A cysteine, set in a loop among lysines and arginines, marks this site on arsenate reductase, an enzyme that converts arsenate to arsenite. The binder is a 91-residue miniprotein with three helices. Every structure here, and every gain or loss, is a computational estimate rather than a measurement.

Target sequence: MALTFYWYPKCGTCRKAKKWLDEHGIAYEAVHIVENPPSKALLKDFYEKSGLPIKRLFNTSGQKYRELGLKDKIPEMSDEEALELLASDGMLIKRPVLAGDAFAMFGFKEDAYEKLLKK

Starting binder: GEEIEFEDAMDEMIKIMREKFREMRREGRVVYGEEYPSQKEKFELIDELLEDMEEYVREKNVKVSPKDLRNFVGDQFDEMMDELEEEEKRQ

A model of the two together, with the target as the first chain:
């Protein structure tokens, strides 16, 4: 199972998830979410595999989200417009992202990681 | 004093923020579930955490930019809200 882990090293949640993966011997490729953000095409794939509403892909507690007023704008966006915006700035993406062949998870939920990665 | 790298201070800063978040919950100031009615209400709580972290950074001489600190606090608030949401859904 090929896993890609998008993270921002100065994010506490990202570090917690990375520690969990390492402690459980899970193999993954780490990618800096700001320096090498997923493309729009990859974000669309992650979105479809996540099962989440589009808004849940956003870093809604972030300063960039606040500055752009996205709470009021996202309801008026198509999914394609929202994905393009997310691809334009990795600081807008809810992190970390753990993506595999059949799933993509946004944020860190230990129970979710356990259910998908431990057998 | 001697400068502390941000990564070395993050765990203690997280502990402090978690304690403050529990206080906010006990005071009834945390809104769980759906989004806050306005960004102002949500970011007032985030800004309070940031003020505490700015003081910690100054007192301990932590090497971090204001932008990185603000993003760190926002990320941590987001995690704590996600945890609260999951707790409430299980009840």
């Amino acid at each position: 199972m090929a896993l890609t882990f998008y993270w921002y090293p100065k994010c506490g949640t990202c570090r917690k998830a990375k520690k969990w993966l390492d402690e459980h011997g899970i193999a993954y490729e780490a990618v800096h979410i700001v320096e090498n953000p997923p493309s729009k095409a990859l974000l669309k794939d992650f979105y479809e595999k996540s099962g989440l509403p589009i808004k849940r892909l956003f870093n809604t507690s972030g300063q960039k989200y606040r500055e752009l007023g996205l709470k009021d704008k996202i309801p008026e966006m198509s999914d394609e417009e929202a994905l393009e915006l997310l691809a334009s700035d990795g600081m807008l993406i809810k992190r970390p992202v753990l993506a595999g062949d059949a799933f993509a998870m946004f944020g860190f939920k230990e129970d979710a990681y356990e259910k998908l990665l431990k057998k | 004093g001697e400068e502390i790298e941000f990564e070395d201070a993050m765990d203690e800063m997280i502990k402090i923020m978690r304690e403050k978040f529990r206080e906010m919950r006990r005071e009834g100031r945390v809104v769980y579930g759906e989004e806050y009615p306005s960004q102002k209400e949500k970011f007032e709580l985030i800004d309070e955490l940031l003020e505490d972290m700015e003081e910690y950074v100054r007192e301990k001489n932590v090497k971090v930019s204001p932008k990185d600190l603000r993003n760190f606090v926002g990320d941590q608030f987001d995690e704590m809200m996600d945890e609260l949401e999951e707790e409430e859904k299980r009840q």

At the start, the binder's helix 1 lies against target Lys10 and Arg15, helix 2 meets Ser61 and Arg66, and helix 3 runs past Cys11, offering acidic side chains to the basic surface. Each step makes several changes to the binder and is compared with the baseline, the best design so far.

Problem: Gain, loss or no change from F43Y, I46K and E83R?

Solution: A large predicted loss, with no reliable placement on the target. In the baseline, binder Phe43 and Ile46 rest on target Ser61, and binder Glu83 pairs with target Lys16. Adding positive charge opposite a basic surface may be the trouble.

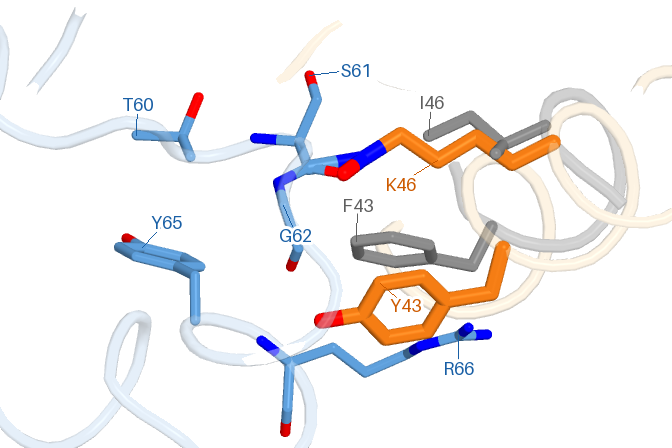
F43Y and I46K near target Ser61 and Arg66, with old side chains gray, new ones orange and target residues blue. The close-ups each come from a single predicted structure, whose polar contacts are dashed; the text goes by what most predictions agree on, which may be fewer bonds.

Problem: Could D68S, R70K and D78S boost predicted binding?

Solution: No, they likely reduce it sharply, and the binder finds no definite position. Its Asp68 and Asp78 form salt bridges with target Lys10 and Lys94 in the baseline. Serine lacks the charge for either, which plausibly matters more than the swap at 70, a position that only grazes the target.

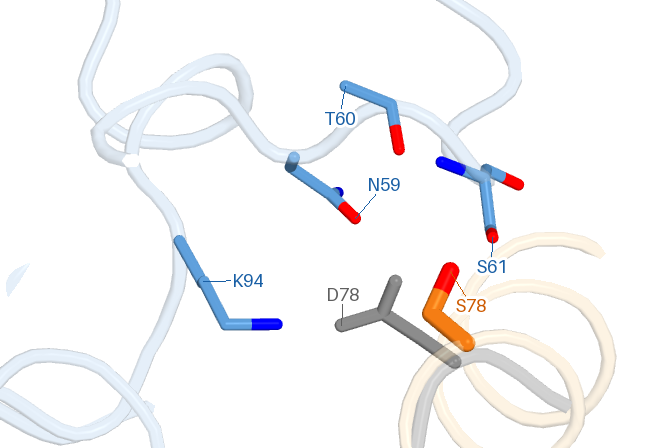
D78S, laid onto the baseline pose, near target Ser61 and Lys94.

Problem: How does the variant with E7L, E35D and D82N compare with the baseline in predicted affinity?

Solution: It falls far short. Binder Leu7 loses glutamate's contact with target Arg15, and neutral Asn82 gives up the salt bridge to target Lys94. The binder shifts, and its Phe43 leaves target Ser61 and Gly62. Position 35 has no lasting contact in either form.

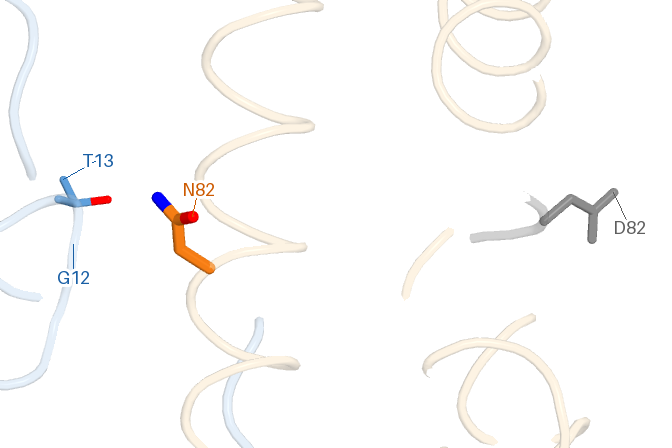
D82N near target Gly12 and Thr13, with the old binder laid onto the new pose.

Problem: How does the variant with Q39K, F72Y, D78S and E86L stack up on modelled binding?

Solution: Far behind, with its placement uncertain. The changes remove acids that pair with target Lys94 and Lys109, and put a lysine where binder Gln39 meets target Lys71. Each could worsen the charge match.

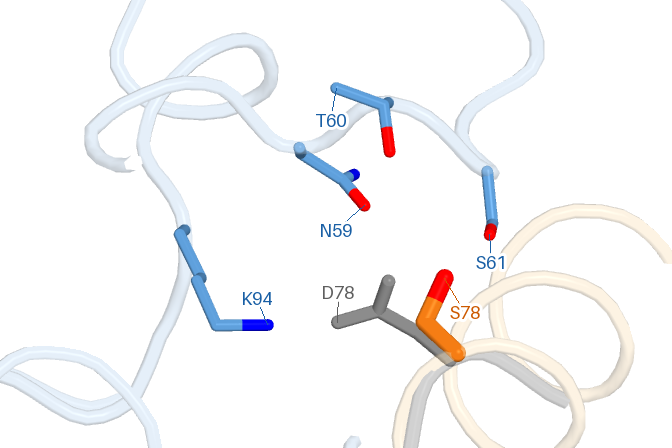
D78S, laid onto the baseline pose, beside target Asn59, Ser61 and Lys94.

Problem: Gain, loss or no change from E35D, F43I and E85D?

Solution: A large computed loss, without a trustworthy complex. Charge is conserved, so shape may be responsible. Isoleucine lacks the flat ring that binder Phe43 lays on target Ser61, Gly62 and Arg66, and aspartate at 85 may be too short to reach target Arg56.

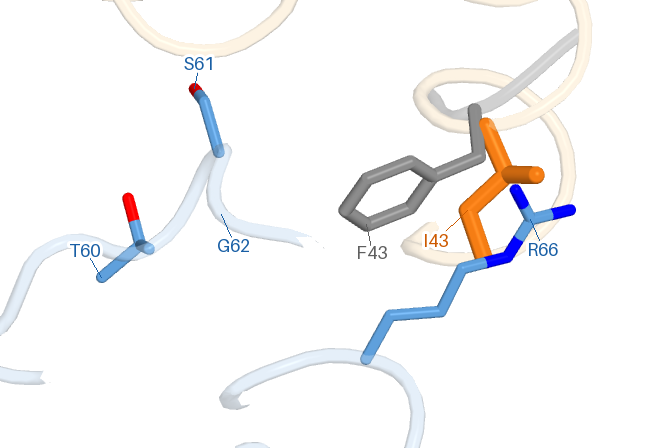
F43I, laid onto the baseline pose, near target Ser61, Gly62 and Arg66.

Problem: Could F6Y, F43E, G74Y and R90K strengthen predicted binding?

Solution: No, they likely weaken it greatly, and no clear arrangement emerges. The ring at binder position 43 is gone, while a bulky tyrosine replaces a glycine close to target Ser61 and may crowd it. The milder swaps alter residues that meet target Lys10 and Asp111.

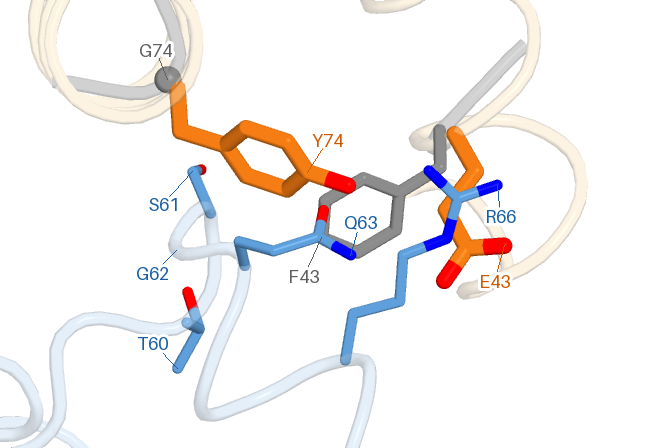
F43E and G74Y, laid onto the baseline pose, near target Ser61 and Arg66.

Problem: How does the variant with E7P, F43Y, G74E and F77L compare in expected affinity?

Solution: It falls well short of the baseline. Binder Glu74 gains a hydrogen bond to the backbone of target Gln63, but Tyr43 keeps only target Arg66, and binder Lys42 loses its bond to target Ser61. Proline may distort helix 1, where binder Phe6 comes away from target Lys10.

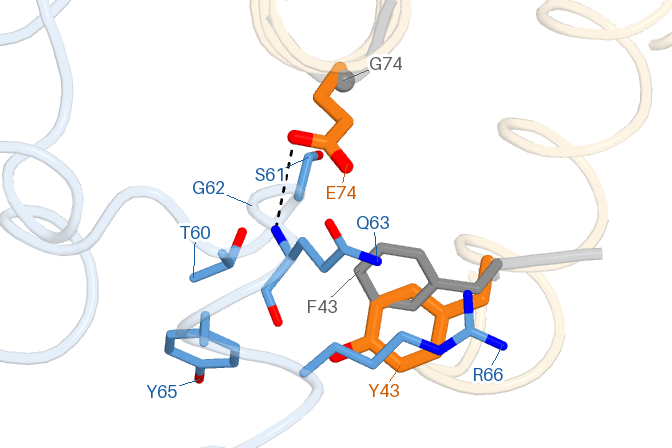
F43Y and G74E near target Ser61, Gly62, Gln63 and Arg66.

Problem: Where does the variant with F6H, E35R, D47E and N71L stand on predicted binding?

Solution: Far behind the baseline, with no dependable fit. The changes touch binder Phe6 on target Lys10, Asn71 on target Met91, and the salt bridge from Asp47 to target Arg66. Leucine beside methionine looks reasonable, and the contacts do not identify a cause.

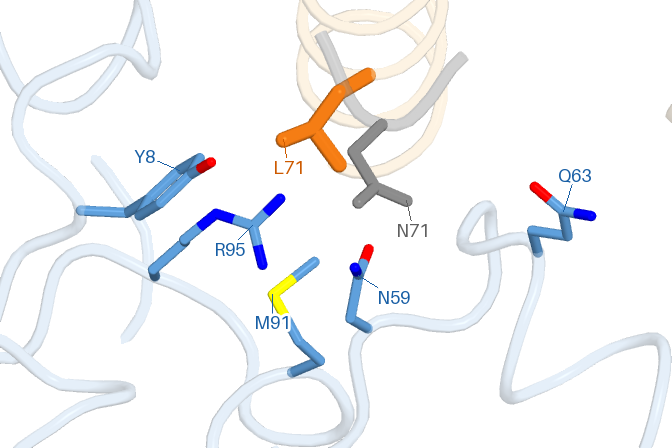
N71L near target Gln63 and Met91.

Problem: Gain, loss or no change from K42S, N71Q and D78S?

Solution: A predicted loss. Binder Ser42 drops lysine's hydrogen bonds to target Thr60 and Ser61, while Gln71 still rests on target Met91. Binder Ser78 keeps a hydrogen bond to target Lys94 in place of the salt bridge, so this serine alone need not dislodge the binder.

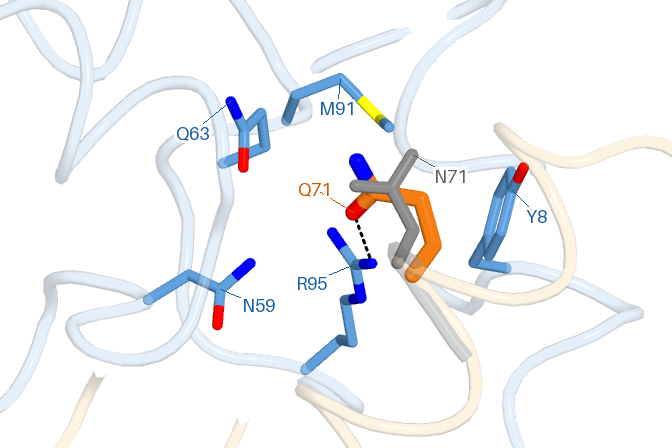
N71Q near target Gln63 and Met91.

Problem: Could Q39E, K67S and E79H boost predicted binding?

Solution: Yes, they likely do, and all three join the baseline. Binder His79 trades a salt bridge with target Lys16 for packing on Phe108, while staying against Thr13. Binder Glu39 puts an acid beside target Lys71, and Ser67 removes a positive charge that has no steady partner. Ring packing and charge may both help, outweighing binder Lys42's lost contact with target Ser61.

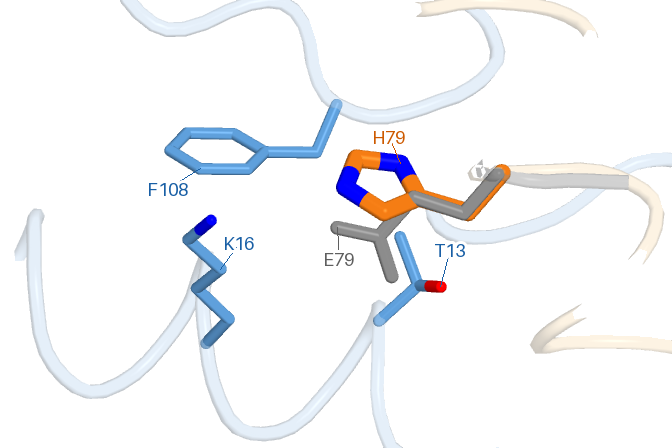
E79H near target Thr13, Lys16 and Phe108.

Problem: How does the variant with K42L, F43W, V62I and D78N compare with the new baseline in predicted affinity?

Solution: It falls short. Binder Trp43 covers target Ser61, Gly62 and Arg66, but Leu42 cannot hydrogen-bond to the target's Thr60 backbone, and Asn78 exchanges the Lys94 salt bridge for a hydrogen bond to target Asn59. These polar losses may outweigh any benefit from the larger ring.

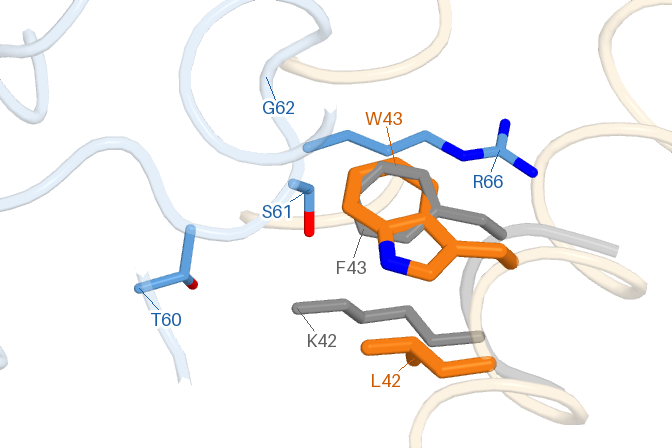
F43W and K42L near target Thr60, Ser61, Gly62 and Arg66.

Problem: How does the variant with I14E, F43T and D78Q stack up on computed binding?

Solution: Far behind. Binder Glu14 pairs with target Lys16, but binder Glu83 loses that same partner. Gln78 hydrogen-bonds to target Thr60 and Ser61 while giving up Lys94. Small Thr43 hardly reaches target Arg66, and the binder's Asp47–Arg66 and His79–Phe108 contacts with the target disappear too.

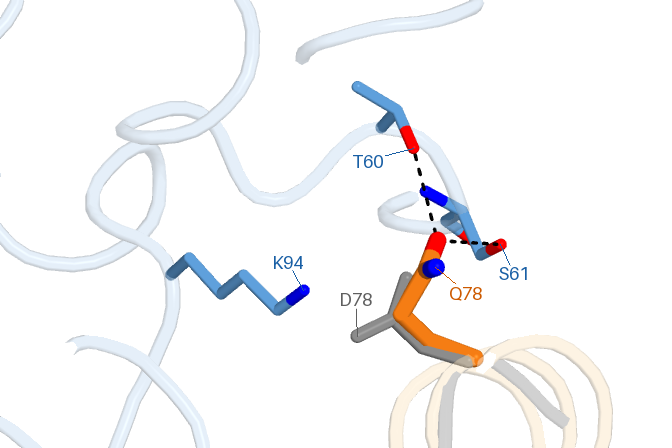
D78Q near target Thr60, Ser61 and Lys94.

Problem: Gain, loss or no change from F6H, E7S, E39L and D75T?

Solution: A large modelled loss, leaving the binder's position unresolved. Three acids vanish, including binder Asp75, which lies against target Cys11 and pairs with Arg95. Losing this central charge is a plausible cause, though it is not tested alone.

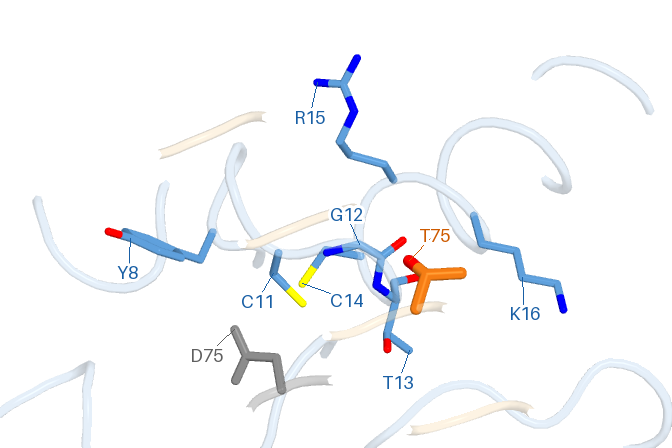
D75T, laid onto the baseline pose, near target Cys11, Gly12 and Thr13.

Problem: Could F6Q, E7Y, M10D and D82V improve predicted binding?

Solution: No, they likely cut it severely, and no convincing complex forms. Binder Phe6 and Met10 offer greasy surfaces to target Lys10, with Met10 also covering Arg15, and polar replacements probably pack less well. Valine at 82 also cannot pair with target Lys94.

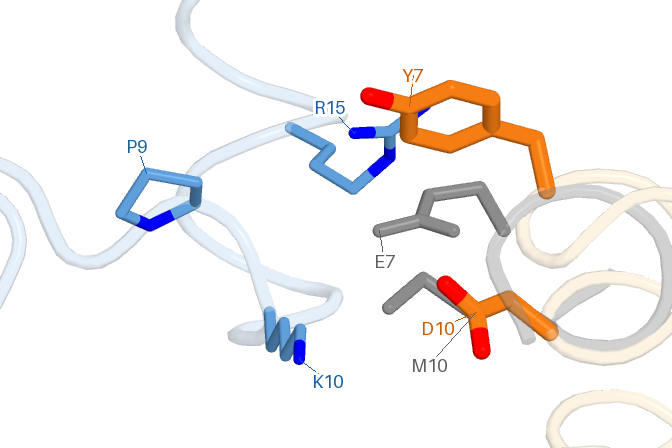
E7Y and M10D, laid onto the baseline pose, near target Pro9, Lys10 and Arg15.

Problem: How does the variant with E7F, E55R, R70F and Q76E compare in expected affinity?

Solution: It outperforms the baseline, and all four changes carry forward. Binder Phe7 spreads over target Pro9, Lys10 and Arg15, as binder Phe6 leaves Lys10. Phe70 adds target Arg66 to its contact with Gln63, Glu76 gains a salt bridge to target Lys16, and Arg55 stays clear of the interface. Rings suit the long stems of lysine and arginine, which may explain part of this shared gain.

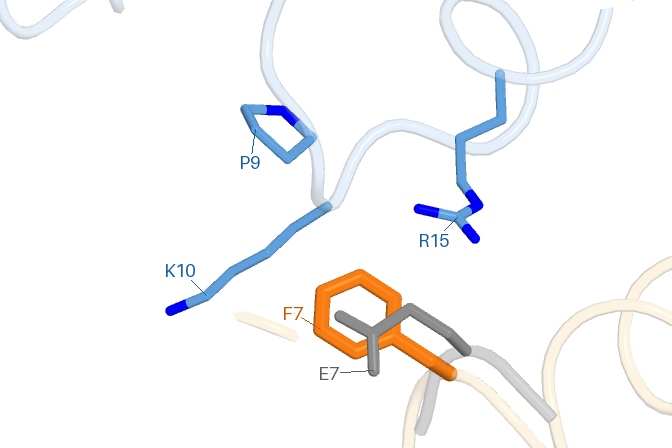
E7F near target Pro9, Lys10 and Arg15.

Problem: How does the variant with E39N, D47L, F70L and E86R stack up on predicted binding?

Solution: Behind the updated baseline. Binder Arg86 turns a like-charge encounter with target Asp111 into a salt bridge. However, Leu47 and Leu70 both let go of target Arg66, and Asn39 loses target Tyr65. The weaker hold on Arg66 may cost more than the new pair returns.

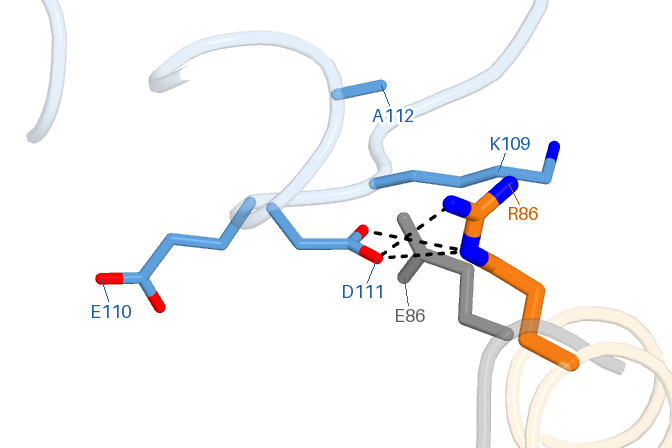
E86R near target Lys109 and Asp111.

Problem: Gain, loss or no change from N71K, D78L, E85D and E86D?

Solution: A large predicted loss, with no credible placement. Binder Lys71 brings positive charge where asparagine bonds to the target's Gln63 backbone, and Leu78 cannot hydrogen-bond to target Ser61. The shortened acids may also miss target Arg56 and Lys109.

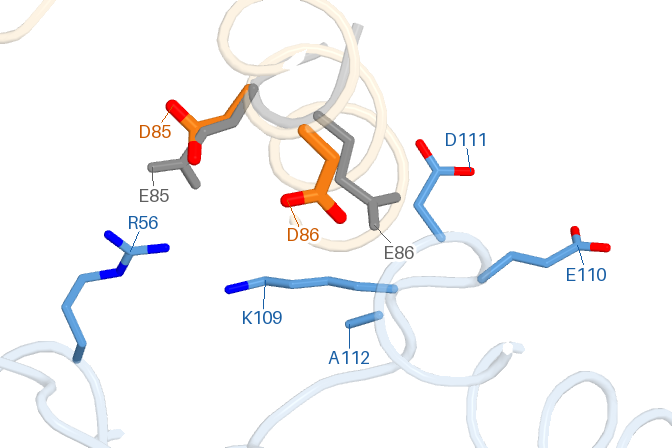
E86D and E85D, laid onto the baseline pose, near target Arg56, Lys109 and Asp111.

Problem: Could I46Y, S67Q and R90K boost predicted binding?

Solution: No, they likely reduce it. Binder Tyr46 leans on target Arg66 instead of Ser61, and Gln67 loses serine's hydrogen bond to target Gln63. Lys90 keeps the salt bridge to target Asp111 but not the packing. The original side chains seem to fit more closely.

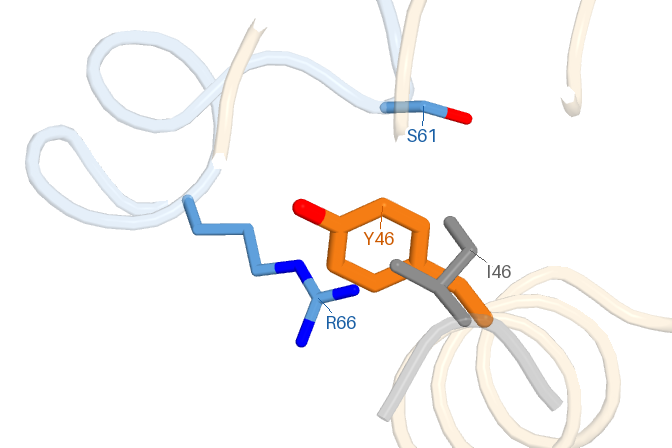
I46Y near target Ser61 and Arg66.

The best design carries Q39E, K67S and E79H together with E7F, E55R, R70F and Q76E. Its interface is confidently modelled, and its predicted binding is far better than the start's.

Final binder: GEEIEFFDAMDEMIKIMREKFREMRREGRVVYGEEYPSEKEKFELIDELLEDMERYVREKNVKVSPSDLFNFVGDEFDHMMDELEEEEKRQ

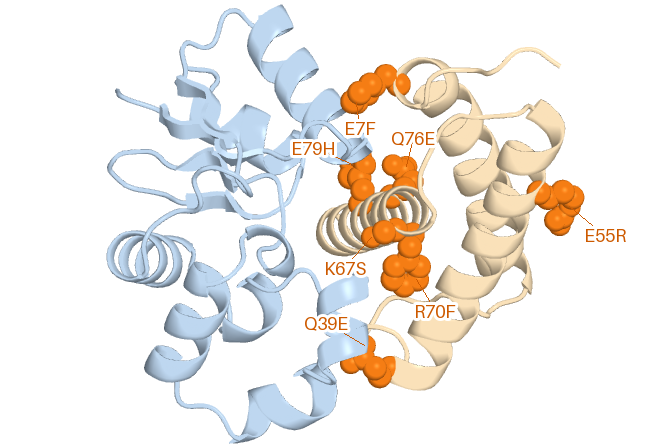
The final complex, with the target pale blue, the binder pale orange and changed side chains as orange spheres.

The predictions favor a binder that combines acids with well-placed rings, although grouped changes leave each position's share uncertain. Acids at binder positions 47, 68, 75, 76, 82 and 85 meet target Arg66, Lys10, Arg95, Lys16, Lys94 and Arg56, respectively, while binder Arg90 answers target Asp111. For packing, they favor binder Phe7 and Met10 over target Lys10 and Arg15, Phe43 and Phe70 on target Arg66, Ile46 on target Ser61, and His79 against target Phe108. Binder Lys42, Ser67, Asn71 and Asp78 supply hydrogen bonds along the target stretch from Thr60 to Gln63.

The predictions argue against stripping or shortening the paired acids unless something compensates, adding positive charge opposite the basic surface, and replacing binder Phe43 or Asp78, since every variant that alters either falls behind. They also discourage gaining a new contact at the expense of established ones.